A binder at this site must cover exposed leucine, isoleucine and tyrosine side chains while satisfying the polar and charged groups around them. The target is a putative DnaA homologue from Ichthyocystis, possibly a single domain, and the binder is a nanobody.

Target sequence: MQQSILDISTGCKLTLGNFFVGQNKELVESINNIRGESFSSLGLYLFGAPGCGRTHLLLASIQGVSNTAYIDAVKDKHLRTKIGSSNIIAIDNIDRLSPGGQIKLFNWFNRASQQRIRFILSGNKAPLFMRLREDLRTRVATLLAFPVHPLSDDQKVEVVKKYAQDRGINLKESTVIYLLNHVDRNLSNLIDWLNRLDHLSLSKKKNITAHFVRAAIESQKSQDVVD

Starting nanobody: DVQLVESGGGLVQAGGSLGLSCAASGTIIRIFSMGWYRQAPGKQREMVATSYSDGAAYYADSAKGRFTISRDNAKNTVYLQMNSLKPEDTAVYYCNYLAKTSSGVYRNYWGQGTQVTVSS

Predicted starting complex, target first:
Amino acid sequence: MQQSILDISTGCKLTLGNFFVGQNKELVESINNIRGESFSSLGLYLFGAPGCGRTHLLLASIQGVSNTAYIDAVKDKHLRTKIGSSNIIAIDNIDRLSPGGQIKLFNWFNRASQQRIRFILSGNKAPLFMRLREDLRTRVATLLAFPVHPLSDDQKVEVVKKYAQDRGINLKESTVIYLLNHVDRNLSNLIDWLNRLDHLSLSKKKNITAHFVRAAIESQKSQDVVD
Amino acid sequence: DVQLVESGGGLVQAGGSLGLSCAASGTIIRIFSMGWYRQAPGKQREMVATSYSDGAAYYADSAKGRFTISRDNAKNTVYLQMNSLKPEDTAVYYCNYLAKTSSGVYRNYWGQGTQVTVSS
Repeated sequence: MQQSILDISTGCKLTLGNFFVGQNKELVESINNIRGESFSSLGLYLFGAPGCGRTHLLLASIQGVSNTAYIDAVKDKHLRTKIGSSNIIAIDNIDRLSPGGQIKLFNWFNRASQQRIRFILSGNKAPLFMRLREDLRTRVATLLAFPVHPLSDDQKVEVVKKYAQDRGINLKESTVIYLLNHVDRNLSNLIDWLNRLDHLSLSKKKNITAHFVRAAIESQKSQDVVD
Repeated sequence: DVQLVESGGGLVQAGGSLGLSCAASGTIIRIFSMGWYRQAPGKQREMVATSYSDGAAYYADSAKGRFTISRDNAKNTVYLQMNSLKPEDTAVYYCNYLAKTSSGVYRNYWGQGTQVTVSS
């Protein structure tokens, strides 16, 4: 089976996050604090639109921390994953939990103080606006809640330019804007395209112009296989 | 099941260099990060360097400019080149992967540790 080692790293493409930690500085500081100050708060709740970096931040929050578990509610809407003796439980996309999954999470909240469990949760809306059971929504509202700030299109242009500059990729702003207008504007997708364009530019010994970008996008469309 | 094995530790004089490596065995579906941590006697384990799949690398302040993390994705191996070693670098060095395996869940995996001792 060709898939015994699959798809290393593609879900973690926020390579410029450290340059933009400042927009999420309080959030990053709170993640560091909750790891070390476990008895003062039950946890964090991150909210924002899909693709804003919530999954990256959840995985980053448990990196190198003992007794942790990560659950994606999209893939485990009933919370069937066993958490064992985990002290930090990261649950992505809690807005996608089934009614049974919501009851289970509520029960985990009830036991959290006694069992020294802390939560790092993500969802699509601020706690008061979530479409969840009232008892669970009230519990989530007791967590430190942070919006994950999406970048404006102007900020995305700045990030892509900085990324290119740091890697020696020659790009004019007009070419960056062209890219934004012709592919998914998700920052991770933009960075993936930039890396692809850099590789193509080096192999073909051509500058990355808007025309070059257009040709690369058209070529990718003809080679894509929908799974 | 995934096992991580560190190698390359040892005794070195201050100012010297050591290279550490950490190879993963078993089936890994997706890696979030590969990194190096260390624990000196009587201290808590601390991050030294972390490598993400996109090539980004992050270092503790104490390691910046002296240590270089690198990776070989084909071998699922992470390296730490340590230069200009100081006695305060003496510690057990652990590799860590945050990775998704056949279980389908992301977990932290740790190596057994390798001792680095820097004599003055």

Every structure and binding effect described here is computed, not measured. Numbering runs sequentially along each chain, without an antibody scheme, and residues are the nanobody's unless marked as the target's. Each variant is made from, and compared with, the baseline, the best design so far.

## Variant 1

Problem: In CDR2, Ser53 has no steady contact, while Asp54 makes a backbone hydrogen bond with target Arg167. What follows from aspartate in place of Ser53 and glutamate in place of Asp54?

Solution: Predicted binding is weaker, and no reliable complex emerges. Adjacent negative charges may suit this loop poorly.

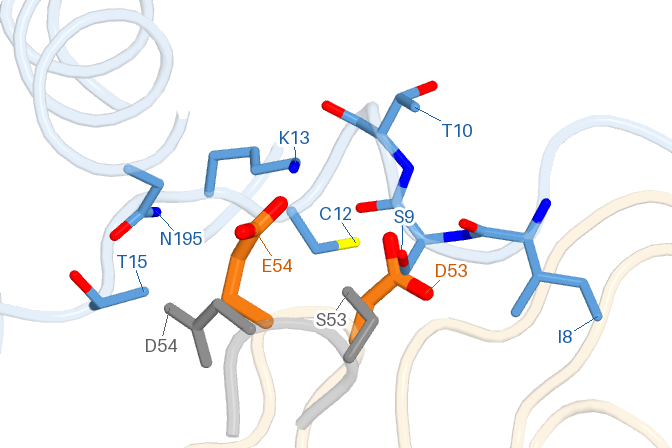
Aspartate 53 and glutamate 54 are overlaid on the earlier pose near target Cys12 and Lys13, with old side chains gray, new ones orange and target residues blue. Throughout, dashed lines are the polar contacts of just the one model drawn; a bond that most other predictions lack is treated as absent in the text.

## Variant 2

Problem: Ser33 grazes target Gln63, and CDR3's Tyr106 rests against target Leu59 and Tyr70. How does histidine in place of Ser33 fare alongside methionine in place of Tyr106?

Solution: This is a far poorer predicted binder, with an uncertain placement. Histidine may crowd the interface, and methionine lacks tyrosine's flat packing surface.

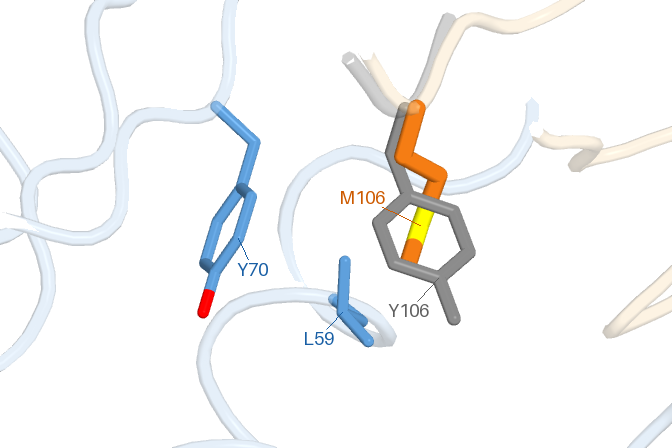
Methionine 106 is overlaid on the earlier pose beside target Leu59 and Tyr70.

## Variant 3

Problem: Thr27 in CDR1 lacks a steady partner, whereas Asp54 bonds to target Arg167. What about methionine in place of Thr27 and leucine in place of Asp54?

Solution: The variant is predicted to bind worse. Its contacts are unresolved, but both substitutions may leave greasy groups facing water.

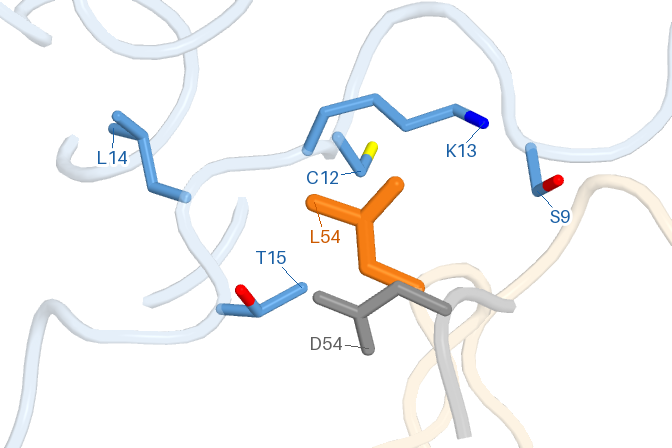
Leucine 54 is overlaid on the earlier pose near target Lys13 and Leu14.

## Variant 4

Problem: Ser53 has no lasting contact, and Asn96 brushes target Gln63 and Gly64. What happens with glutamine in place of Ser53 and threonine in place of Asn96?

Solution: By the model, binding is far less likely. No dependable pose remains, and the sparse original contacts do not explain why.

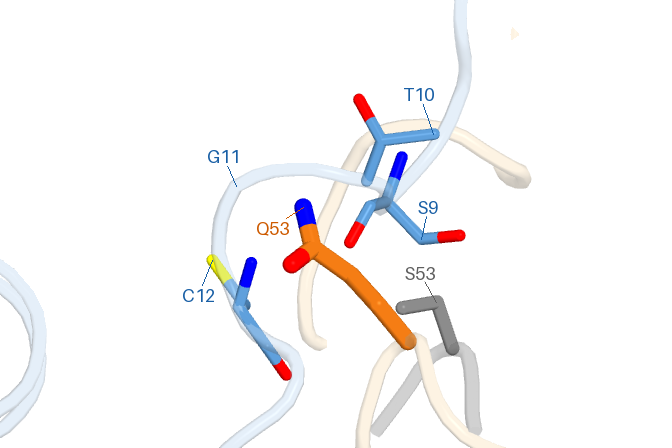
Glutamine 53 is overlaid on the earlier pose near target Ser9 through Cys12.

## Variant 5

Problem: Ile29 has no steady contact, while CDR3's Leu98 nestles against target Leu59, Ile62 and Gln63. What comes of valine in place of Ile29 and isoleucine in place of Leu98?

Solution: Predicted binding is much weaker, with no trustworthy pose. Isoleucine branches closer to the backbone and may fit this patch badly, although valine could contribute.

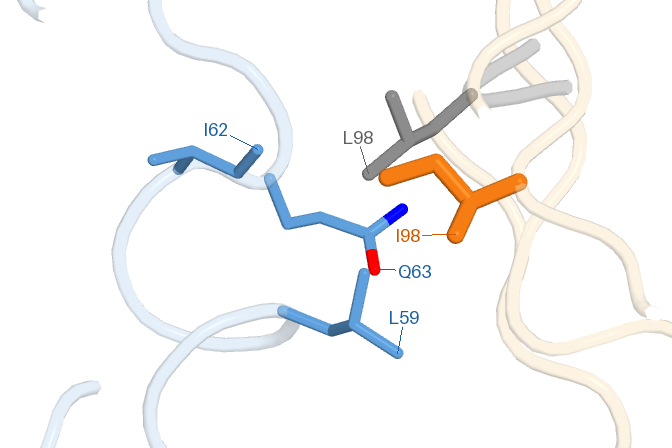
Isoleucine 98 appears with target Leu59, Ile62 and Gln63.

## Variant 6

Problem: Ala56 skims target Arg167, and Ile29 holds no contact. How do tyrosine in place of Ile29 and glycine in place of Ala56 fare?

Solution: This better predicted binder becomes the baseline, carrying both substitutions forward. The pose shifts, yet neither new residue steadily touches the target, leaving the gain unexplained.

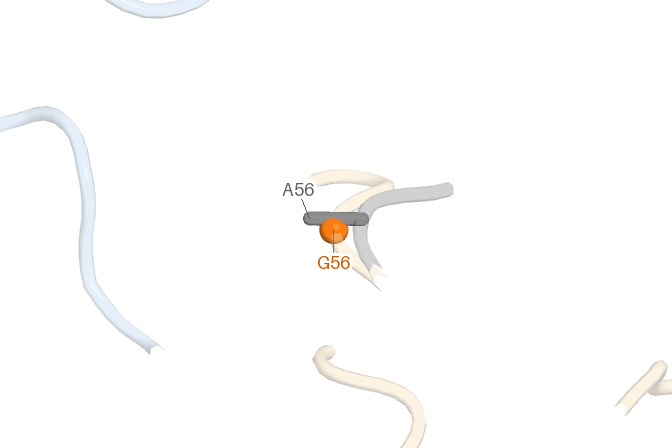
Glycine in place of Ala56 is shown with the old binder overlaid on the new pose.

## Variant 7

Problem: Tyr58 now lacks steady contacts. CDR3's Asn108 hydrogen-bonds to target Thr68 and the backbone of target Ile62, Gly64 and Val65. What about leucine in place of Tyr58 and arginine in place of Asn108?

Solution: The variant is predicted to bind far worse and cannot be placed reliably. Arginine is probably too long to reproduce the compact amide's bonds.

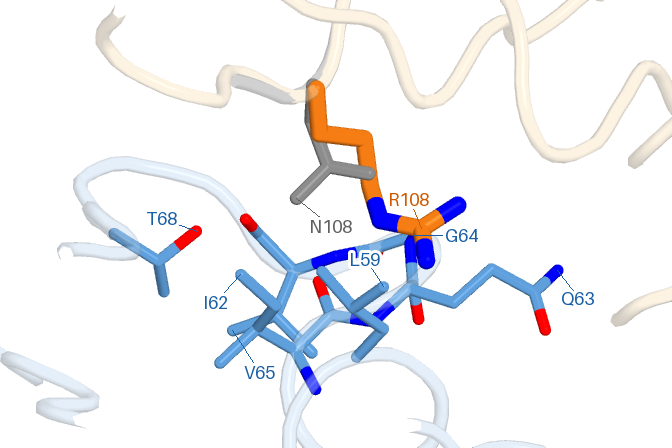
Arginine 108 is overlaid on the earlier pose near target Ile62, Gly64, Val65 and Thr68.

## Variant 8

Problem: Tyr58 has no fixed partner, while Leu98 meets target Leu59, Ile62 and Gln63. What follows from serine in place of Tyr58 and tyrosine in place of Leu98?

Solution: The model finds binding far less likely and settles on no clear pose. The ring may overfill leucine's space; alongside variant 5, this suggests that shape matters here.

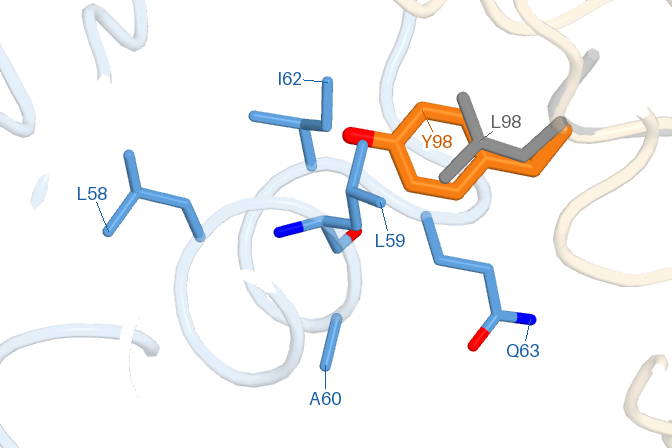
Tyrosine 98 is overlaid on the earlier pose near target Leu59, Ile62 and Gln63.

## Variant 9

Problem: Neither Gly56 nor Lys100 has a steady contact, though Lys100 lies near target Lys75 in the starting complex. What happens with alanine in place of Gly56 and glutamate in place of Lys100?

Solution: Predicted binding is much stronger, and both substitutions enter the baseline. Glu100 forms a salt bridge with target Lys75, while the restored Ala56 grazes target Arg167. In the shifted pose, Phe32 gains packing against target Gln63, and Trp110 hydrogen-bonds to target Ser66. Charge pairing is a plausible cause, though neither substitution is tested alone.

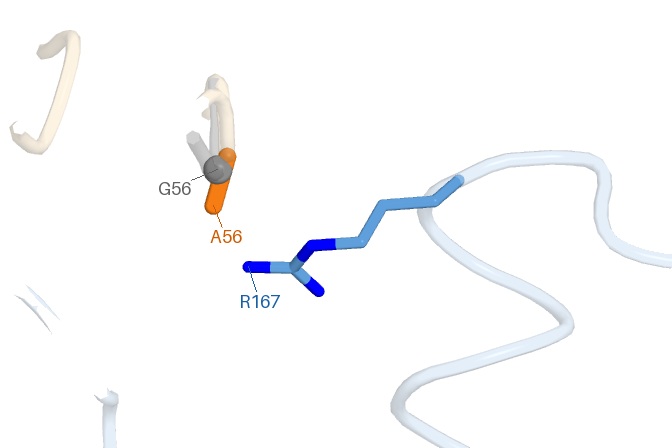
Alanine 56 appears near target Arg167, with the old binder overlaid on the new pose.

## Variant 10

Problem: Tyr58 now leans on target Lys13, and Ser103 brushes target Lys75. What comes of asparagine in place of Tyr58 and aspartate in place of Ser103?

Solution: Predicted binding is about the same, so the baseline stays. The pose shifts, Asn58 meets target Asp7, and Asp103 takes over Glu100's salt bridge to target Lys75, apparently an even trade.

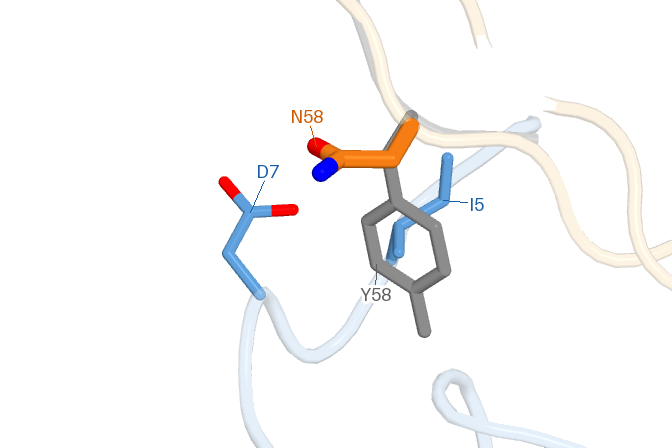
Asparagine 58 appears near target Ile5 and Asp7, with the old binder overlaid on the new pose.

## Variant 11

Problem: Asp54 skims target Tyr163. Tyr106 covers target Leu59 and Tyr70, sharing a backbone hydrogen bond with the latter. How do tryptophan in place of Asp54 and methionine in place of Tyr106 fare?

Solution: The result is a poorer predicted binder. Trp54 reaches target His56 and Met106 keeps tyrosine's partners, so contacts alone offer no explanation. Losing the ring at 106 may matter.

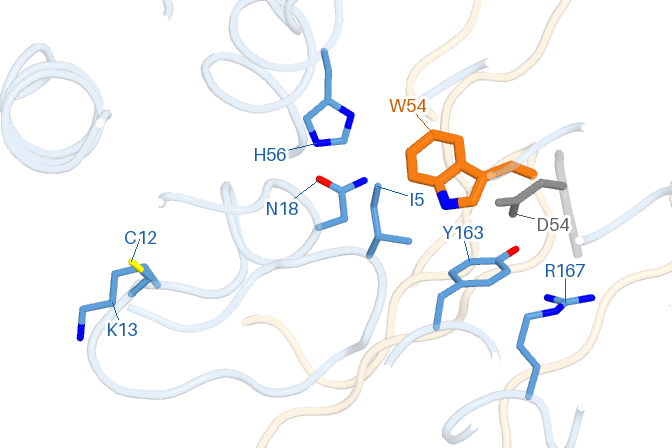
Tryptophan 54 appears with target His56, Tyr163 and Arg167.

## Variant 12

Problem: Arg30 has no steady contact, and Asp54 only grazes target Tyr163. What about serine in place of Arg30 and asparagine in place of Asp54?

Solution: Predicted binding hardly changes, and neither substitution is kept. Ser30 finds no partner and Asn54 brushes target Cys12 and Lys13, suggesting that both are peripheral.

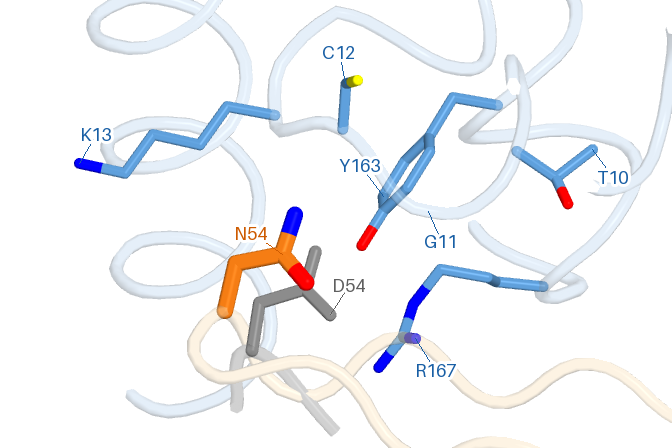
Asparagine 54 appears with target Cys12, Lys13 and Tyr163.

## Variant 13

Problem: Ala56 skims target Arg167, while Tyr106 lies against target Leu59 and Tyr70. What follows from methionine in place of Ala56 and phenylalanine in place of Tyr106?

Solution: The variant is predicted to bind about equally well, and the baseline stands. Met56 packs against target Tyr163 and Arg167. Phe106 preserves tyrosine's contacts, so the hydroxyl seems dispensable.

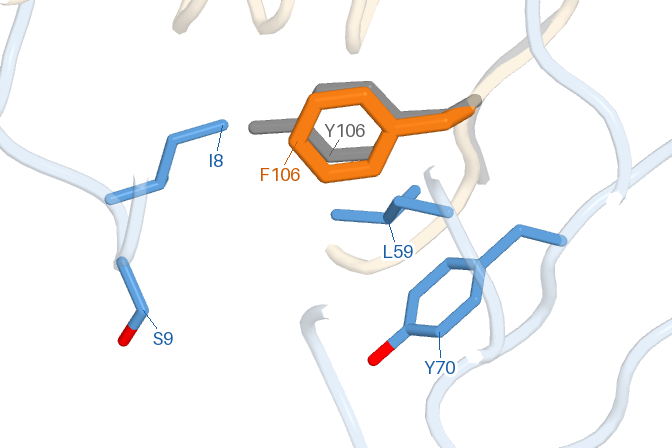
Phenylalanine 106 appears with target Leu59 and Tyr70.

## Variant 14

Problem: Gly104 bonds backbone to backbone with target Asp72, and Asn108 holds its hydrogen bonds around target Gly64. What happens with leucine in place of Gly104 and arginine in place of Asn108?

Solution: Binding is far less likely by the model, with no reliable pose. Arginine is again suspect, but leucine may also disfavor a backbone shape that glycine permits.

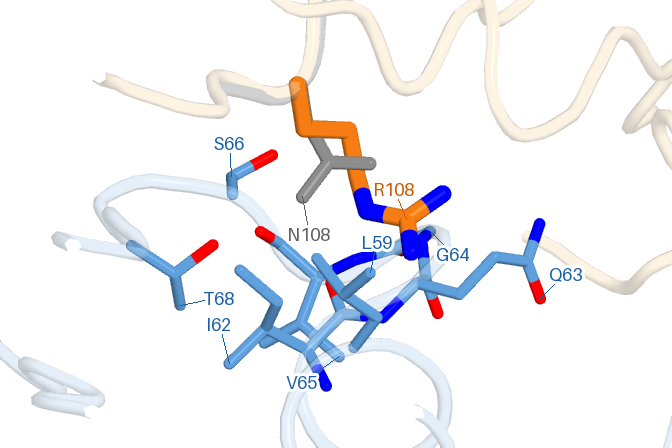
Arginine 108 is overlaid on the earlier pose near target Gly64, Val65 and Thr68.

## Variant 15

Problem: Ala56 brushes target Arg167, and Tyr58 rests on target Lys13. What comes of tryptophan in place of Ala56 and glutamate in place of Tyr58?

Solution: This is a comparable predicted binder, leaving the baseline unchanged. Trp56 contacts target Leu14, Asn18 and Tyr163, while Glu58 grazes target Gly17. The new packing may merely offset the loss of tyrosine's.

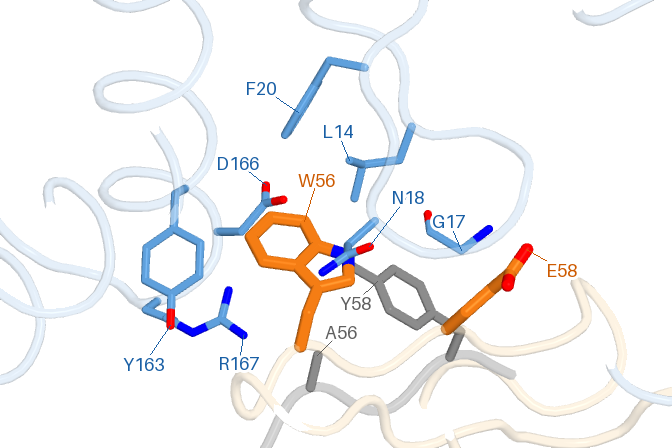
Tryptophan 56 and glutamate 58 appear with target Leu14, Gly17, Asn18 and Tyr163.

## Variant 16

Problem: Thr50 lightly touches target Gln63, and Tyr106 covers target Leu59 and Tyr70. How do tyrosine in place of Thr50 and leucine in place of Tyr106 fare?

Solution: Predicted binding is far weaker. Leu106 keeps the old contacts, and target Gln63 gains packing from Tyr50 and a hydrogen bond from Tyr52. However, the shifted pose costs Phe32 its packing against target Ala60 and Gln63, and Tyr37 its bond to that glutamine. The bulkier Tyr50 may displace these neighbors, and the missing ring at 106 may contribute.

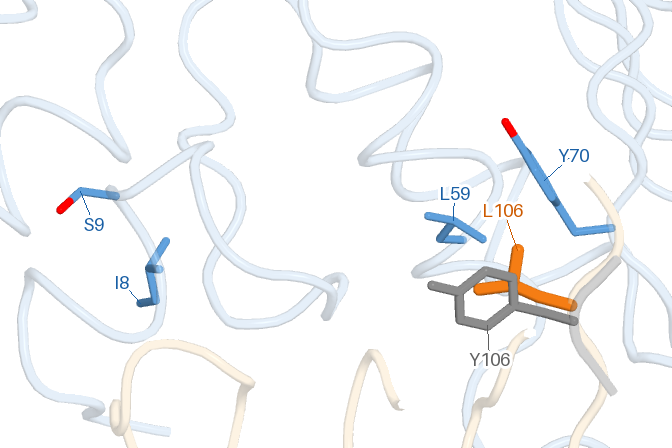
Leucine 106 appears with target Leu59 and Tyr70.

## What the target wants

Variant 9 is the best overall, a far better predicted binder than the start, with a confidently modelled interface. It carries tyrosine in place of Ile29 and glutamate in place of Lys100.

Final nanobody: DVQLVESGGGLVQAGGSLGLSCAASGTIYRIFSMGWYRQAPGKQREMVATSYSDGAAYYADSAKGRFTISRDNAKNTVYLQMNSLKPEDTAVYYCNYLAETSSGVYRNYWGQGTQVTVSS

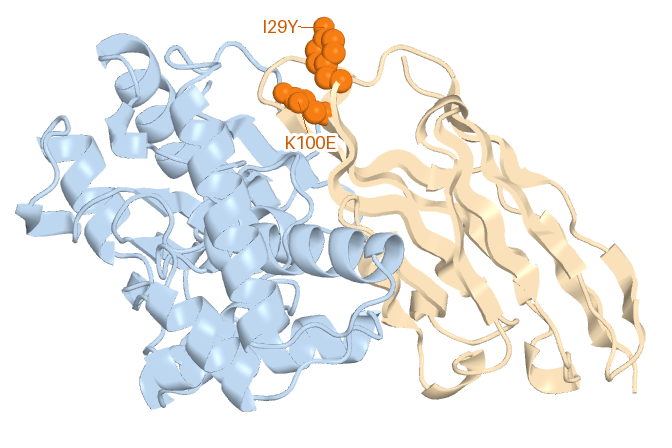
The final complex shows the target in pale blue and the binder in pale orange, with side chains that differ from the start as orange spheres.

Because the substitutions come in pairs, individual preferences remain inferences. The predictions favor an interface led by CDR3: leucine at 98 against target Leu59 and Ile62, an aromatic ring at 106 against target Leu59 and Tyr70, asparagine at 108 bonding to the target backbone, glycine at 104 beside target Asp72, and an acidic side chain, such as Glu100, reaching target Lys75. Phe32, Tyr37 and Trp110, never varied, supply further contacts around target Gln63 and Gly64.

The predictions disfavor reshaping Leu98, arginine at 108, methionine or leucine at 106, and possibly bulk at 50. Larger side chains at 56 and a second acid near target Lys75 bring no evident predicted gain.